# A nanobody against a YwqK family antitoxin

The target is a toxin-antitoxin system YwqK family antitoxin from Opitutae.

Target sequence: MLGFVSLLALMGCGSDEPEEAKPVSTDPALNPVVTSEPIPVAPDLTYIPGSDRDASEIMRDFGQPLSTLPVMDSNQSVLGPDGKVYSPGDEGALFTGKLRELYPDGRPAFESSYLEGVPHGNQLRWHESGHLALESLFEDGRLVGMKTRWWPDGRKREEEYWSDGRFRGRRLWDSDGRLTREELVNF

Starting nanobody, numbered sequentially: QVQLQESGGGLVQPGGSLRLSCAASGSSISSYSMGWYRQDPGKGRELVALITSNGSTLYAGSVKGRFTISRDNAKNTVYLEMSSLKPEDTAVYYCNAQLFSGLRGYIQFWGQGTQVTVSS

Co-folded model of the target and the binder:
């Protein structure tokens, strides 16, 4: 049985993972209202913190169509002591290409682009339902742009906003599509 | 979940040979990438050799041609055959098991290490 491992340290995900300096306690005596009515001010669902480059610009750094790059099953990849991903073999080169993982029935479960051993471009994960579960964008190992999570039925669950590896805010929705949390970091 | 126990370390003269073993328990290693790392006092661990579940290998340049990693999944064991040993190979050698999952990231297990000393 595989243990739980946090992804935040493994892929050079931004050094600015949200610092929950004091996470909200689940103790009822310390936080008696767990779910309150929505924020009365309508959220600005069109706000997206800018990234320096969009996905198509970042993907041009590969210098060739991604479809022409090697695809490696994620269980054959190697994390080096430098925190970078290698393709094993005679030369042991830093991996440039796509890591993938499939569900047992052959449908995609995970895909991530790497440039010289670090996440670069899109990272995708799917629910067993076939709906997208997660989409992230990396530039040179740092989260940028928008990181989106969806419920298994394809409804939005969370948007996180990132710039140069720094967390800029998030929105959370419940499975009925109601906004339940909004946290925007003042620049 | 996976527990790793190294053996086979010791003192050897330059030019000599040693065989390190890493016995795993708790789970099969058949789906893991297995590796040997070494560490000098006051420094970080460095990769020595690694073998994937499919048998692909990776060696540090300083040991290529002198060291051979192998695995025996039936015995749940990984080996490092070391030959032409040099004083600079002196270190604590650690066994490592890695598995990557897109849902969980990299999952690693480490042994406690075995000392290899190469000196006259």

All structures and binding outcomes described here are computational predictions, not measurements.

## Ser101Arg and Ile107Pro

Consider Ser101Arg with Ile107Pro, both in CDR3: together they are predicted to hurt binding. Ser101 grazes the target's Glu101, but arginine finds no lasting partner despite its complementary charge. Position 107 makes no stable contact either way. The binder shifts, gaining packing between its Leu103 and target Leu134 but losing the hydrogen bond from its Gly102 backbone to Glu101, which may explain the decline.

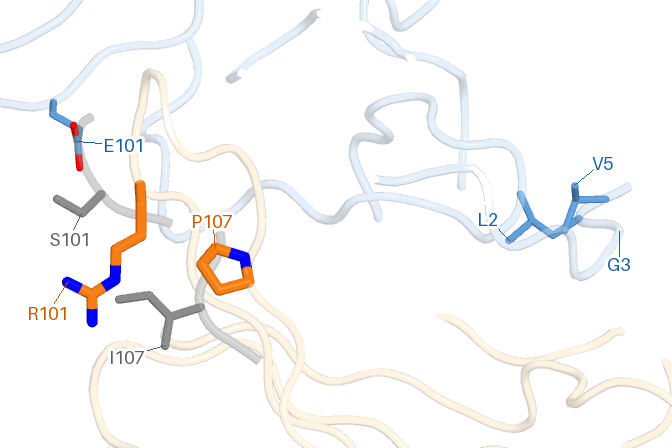
Ser101Arg and Ile107Pro near target Val5 and Glu101, with old side chains gray, new ones orange and target residues blue. Each close-up shows one of several predicted models, with close polar atoms joined by dashes; some don't hold up in repeat predictions, and the text doesn't count them.

## Leu103Ile

In the model, Leu103Ile probably leaves recognition intact. This CDR3 leucine only brushes target Glu101 and Arg125, and isoleucine brushes just Arg125. So peripheral a contact seems indifferent to side-chain branching, and the starting design remains the current lead.

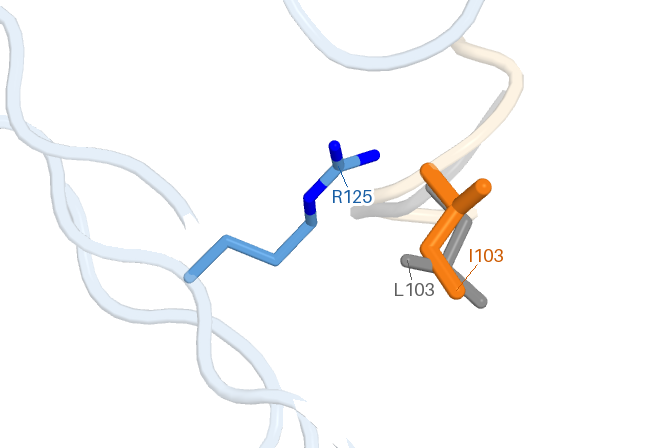
Leu103Ile beside target Arg125.

## Thr52Ile and Tyr106Trp

The Thr52Ile, Tyr106Trp variant is predicted to be about level with the current lead. In CDR2, isoleucine packs against target Gln76 and Pro88 but lacks threonine's hydroxyl, and the bonds from binder positions 52 and 53 to Gln76 disappear. In CDR3, tryptophan gives up tyrosine's bond to target Ser77 while extending its packing from Leu79 and Val85 to Ser77 and Val78. Gains and losses may cancel, and neither mutation is kept.

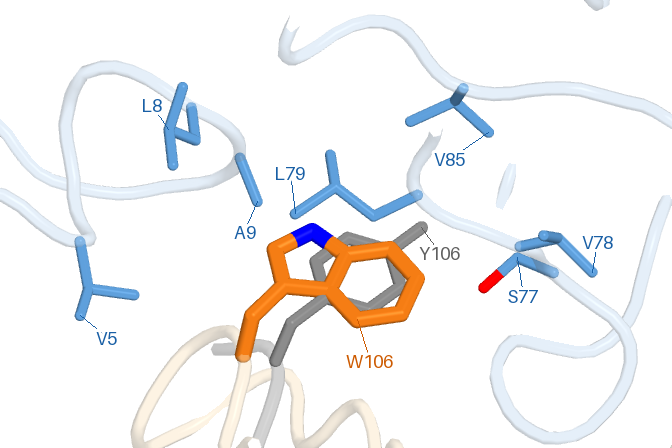
Tyr106Trp among target Ser77, Val78, Leu79 and Val85.

## Asn54Pro, Arg104Ile and Tyr106Trp

With Asn54Pro, Arg104Ile and Tyr106Trp, predicted binding improves. Pro54 trades asparagine's hydrogen bond to target Gln76 for packing against both Asn75 and Gln76, in a helix. Binder Ser56 replaces Ser53 as a bonding partner of Gln76. Trp106 again spreads over the largely hydrophobic strand surface, while position 104 stays marginal. Broader packing is a plausible cause, though no single mutation can be credited. All three enter the current lead.

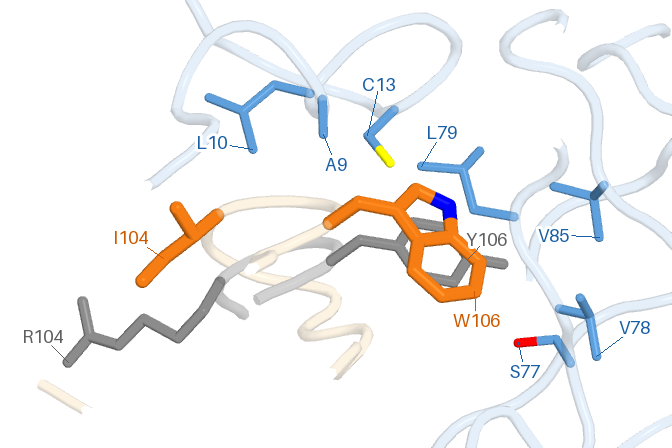
Tyr106Trp and Arg104Ile with target Leu10, Val78, Leu79 and Val85.

## Leu50Met, Leu103Thr and Gly105Ile

Next come Leu50Met, Leu103Thr and Gly105Ile, which leave predicted binding about the same. Methionine covers target Val78 as leucine does, the shorter Thr103 loosens contact with Arg125, and Ile105 has no stable partner. The shifted binder loses Gly102's bond to target Glu101 and Trp106's contact with Val78. New contacts may compensate: Trp106 with target Ser77 and Leu99, and Ile104 with target Pro119. The current lead stands.

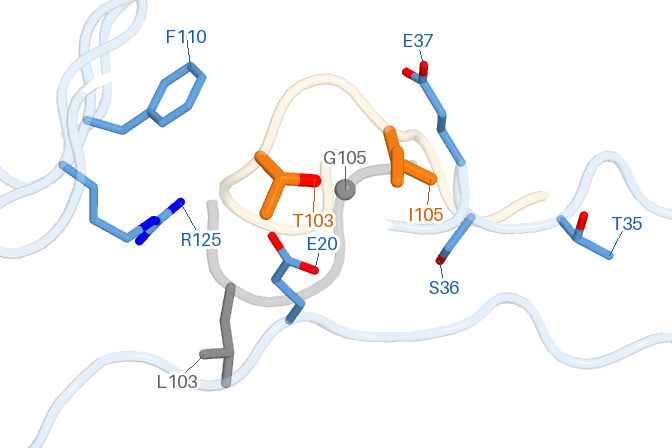
Leu103Thr and Gly105Ile with target Phe110 and Arg125, the old binder laid onto the new pose.

## Ser33Asn and Phe109Trp

According to the model, Ser33Asn with Phe109Trp severely impairs recognition. Both add contacts: Asn33 in CDR1 bonds to the backbone of target Ser77, and Trp109 reaches target Val5. Binder Thr52, however, loses both its bond and its packing with Gln76. The larger side chains may unsettle an existing fit worth more than their additions.

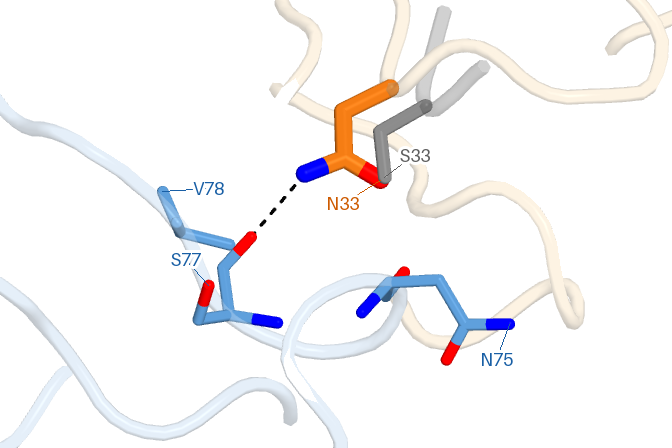
Ser33Asn beside target Asn75, Ser77 and Val78.

## Ser56Thr

Ser56Thr is predicted to bind more tightly than the current lead. Both residues bond to target Gln76 and pack against Pro88, so the contacts alone do not explain the gain. Threonine keeps the hydroxyl, and its extra methyl group may improve the fit as the binder shifts. The mutation is carried forward.

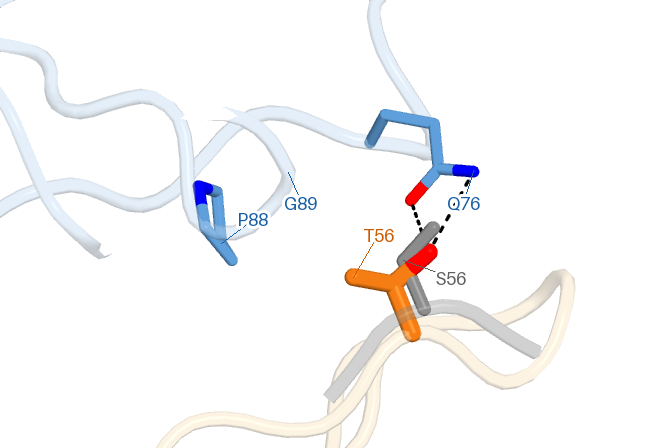
Ser56Thr with target Gln76, Pro88 and Gly89.

## Gly102Asp and Ile104Trp

In predicted binding, the Gly102Asp, Ile104Trp variant is greatly impaired. The Gly102 backbone bonds to target Glu101 and Arg125 in the current lead, where Ile104 has no lasting contact. The variant cannot be placed reliably on the target. Repulsion between aspartate and Glu101 is a reasonable suspicion, but tryptophan's bulk could also contribute.

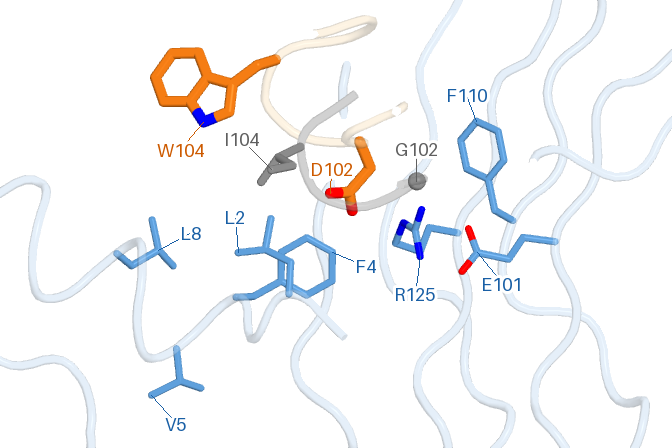
Gly102Asp and Ile104Trp with target Val5, Glu101, Phe110 and Arg125.

## Gln98Thr

Take Gln98Thr, which is predicted to hurt binding badly. This CDR3 glutamine hydrogen-bonds to the backbone of target Leu79, which threonine merely grazes. The binder shifts, and a new bond from its Ser33 to the target's Ser77 backbone does not compensate. Threonine is polar too, but apparently lacks the reach.

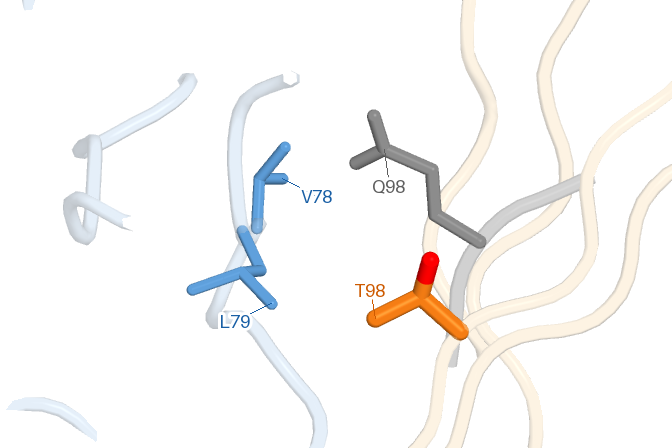
Gln98Thr beside target Val78 and Leu79.

## Gln98Thr, Phe100His and Leu103Glu

The model suggests that combining Gln98Thr, Phe100His and Leu103Glu greatly weakens recognition. Thr98 packs against target Leu79, again without the bond. His100 retains phenylalanine's contacts with target Ser74, Leu99 and Phe110 and adds a bond to Glu101. Glu103 only skims target Arg125 despite their opposite charges. Since Gln98Thr alone is so costly, the other two mutations cannot be judged, except that they fail to rescue it.

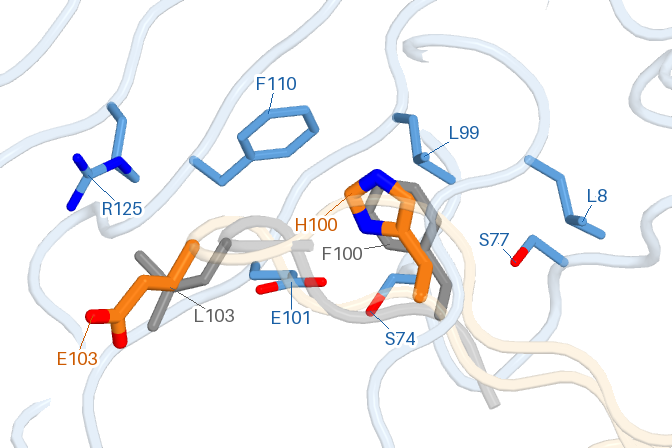
Phe100His and Leu103Glu with target Ser74, Leu99, Glu101, Phe110 and Arg125.

## Phe100Leu and Phe109Arg

The Phe100Leu, Phe109Arg variant is expected to bind far more loosely than the current lead. Leu100 keeps target Phe110 but loses Ser74 and Leu99, while position 109 has no firm contact before or after. The binder gains contacts around target Leu79 and Pro81 as its CDR2 loosens its hold on Gln76 and Pro88. A flat ring may be needed to span the site at position 100, although the arginine could share responsibility.

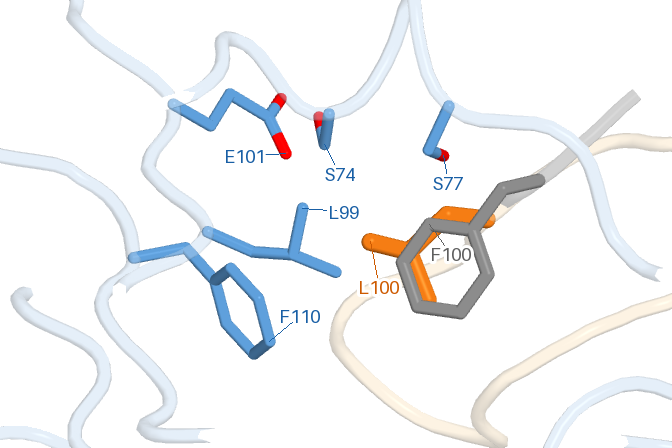
Phe100Leu with target Ser74, Leu99 and Phe110.

## Gly102Asn

Predicted binding is essentially unchanged by Gly102Asn. Glycine's backbone bonds to target Glu101 and Arg125 give way to a bond to Glu101 and packing against Glu101, Phe110 and Arg125. The neutral amide seems to fit between these charges in an even exchange, and the current lead stays.

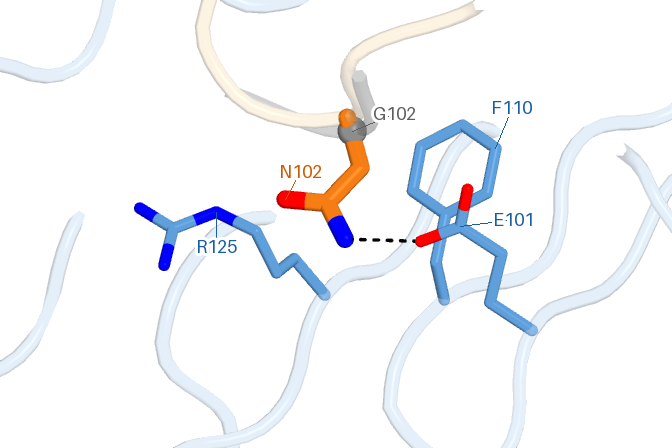
Gly102Asn with target Glu101, Phe110 and Arg125, the old binder laid onto the new pose.

## Asn96Leu and Gly102Asn

Now pair Asn96Leu with Gly102Asn: the combination is predicted to help binding. Asn102 makes the same contacts as before, and binder Gln98 gains packing against target Val78. Because Gly102Asn alone is neutral, the gain points to Asn96Leu or to the pairing. Position 96 has no stable target contact as either residue, so leucine may act indirectly, by supporting the base of CDR3. Both mutations join the current lead.

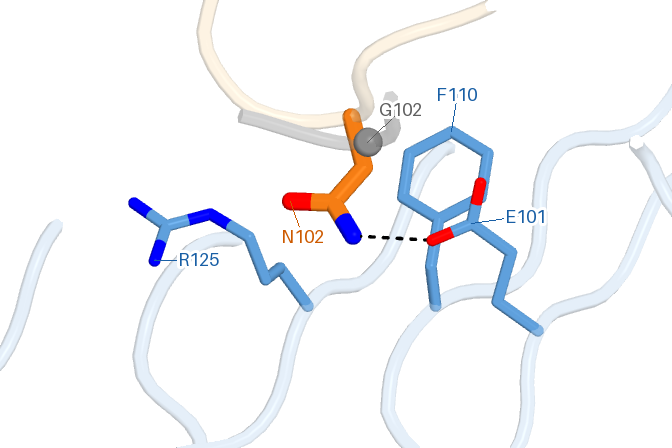
Gly102Asn among target Glu101, Phe110 and Arg125.

## Leu99Arg

In the model, Leu99Arg in CDR3 probably leaves recognition as it is. Neither side chain engages the target consistently, which may be why a new charge is tolerated. Leucine is retained.

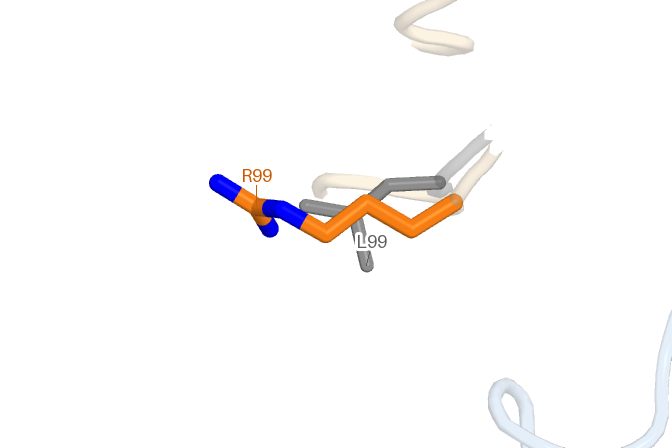
Leu99Arg, with no target residue close enough to be drawn.

## Asn102Asp, Gln108Arg and Phe109Gly

The Asn102Asp, Gln108Arg, Phe109Gly variant is predicted to be far weaker than the current lead. It alters the amide bonded to target Glu101, a glutamine grazing Leu79 and a ring now resting on Val5. No reliable binding arrangement emerges. This is the second such result with Asp102, consistent with repulsion by Glu101, though aspartate is never tested alone.

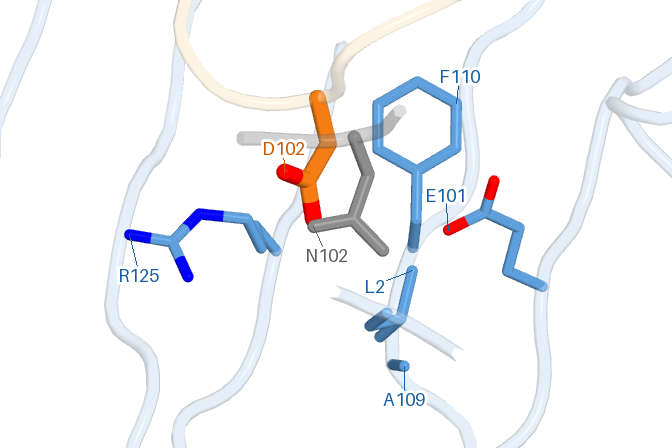
Asn102Asp with target Glu101, Phe110 and Arg125.

## What the target asks of a binder

The best design carries Asn54Pro, Ser56Thr, Asn96Leu, Gly102Asn, Arg104Ile and Tyr106Trp. Its interface is modelled with confidence, and it is predicted to bind far better than the starting nanobody.

Final sequence: QVQLQESGGGLVQPGGSLRLSCAASGSSISSYSMGWYRQDPGKGRELVALITSPGTTLYAGSVKGRFTISRDNAKNTVYLEMSSLKPEDTAVYYCLAQLFSNLIGWIQFWGQGTQVTVSS

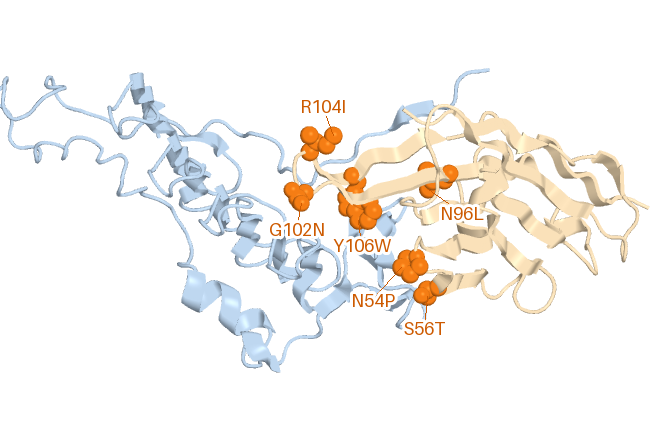
The final complex, with the target pale blue, the binder pale orange and side chains that differ from the start as orange spheres.

In CDR2, the predictions favor small hydroxyl-bearing residues bonded to target Gln76, as Thr52 and Thr56 are. Around them, binder Pro54 packs against target Asn75, and Leu50 and Leu58 against Pro88, while framework Tyr37 covers target Pro81.

In CDR3, they favor a long hydrogen-bonding side chain, Gln98, reaching the target's Leu79 backbone. Aromatic rings appear to suit position 100, against target Leu99 and Phe110, and position 106, over Val78, Leu79 and Val85. Glycine or neutral asparagine fits position 102 beside target Glu101, with asparagine best accompanied by Leu96. Binder positions 99 and 103 tolerate some variation.

The predictions argue most directly against shortening Gln98. With less certainty, they discourage aspartate at 102, losing the ring at 100, and adding contacts at the expense of the hold on target Gln76.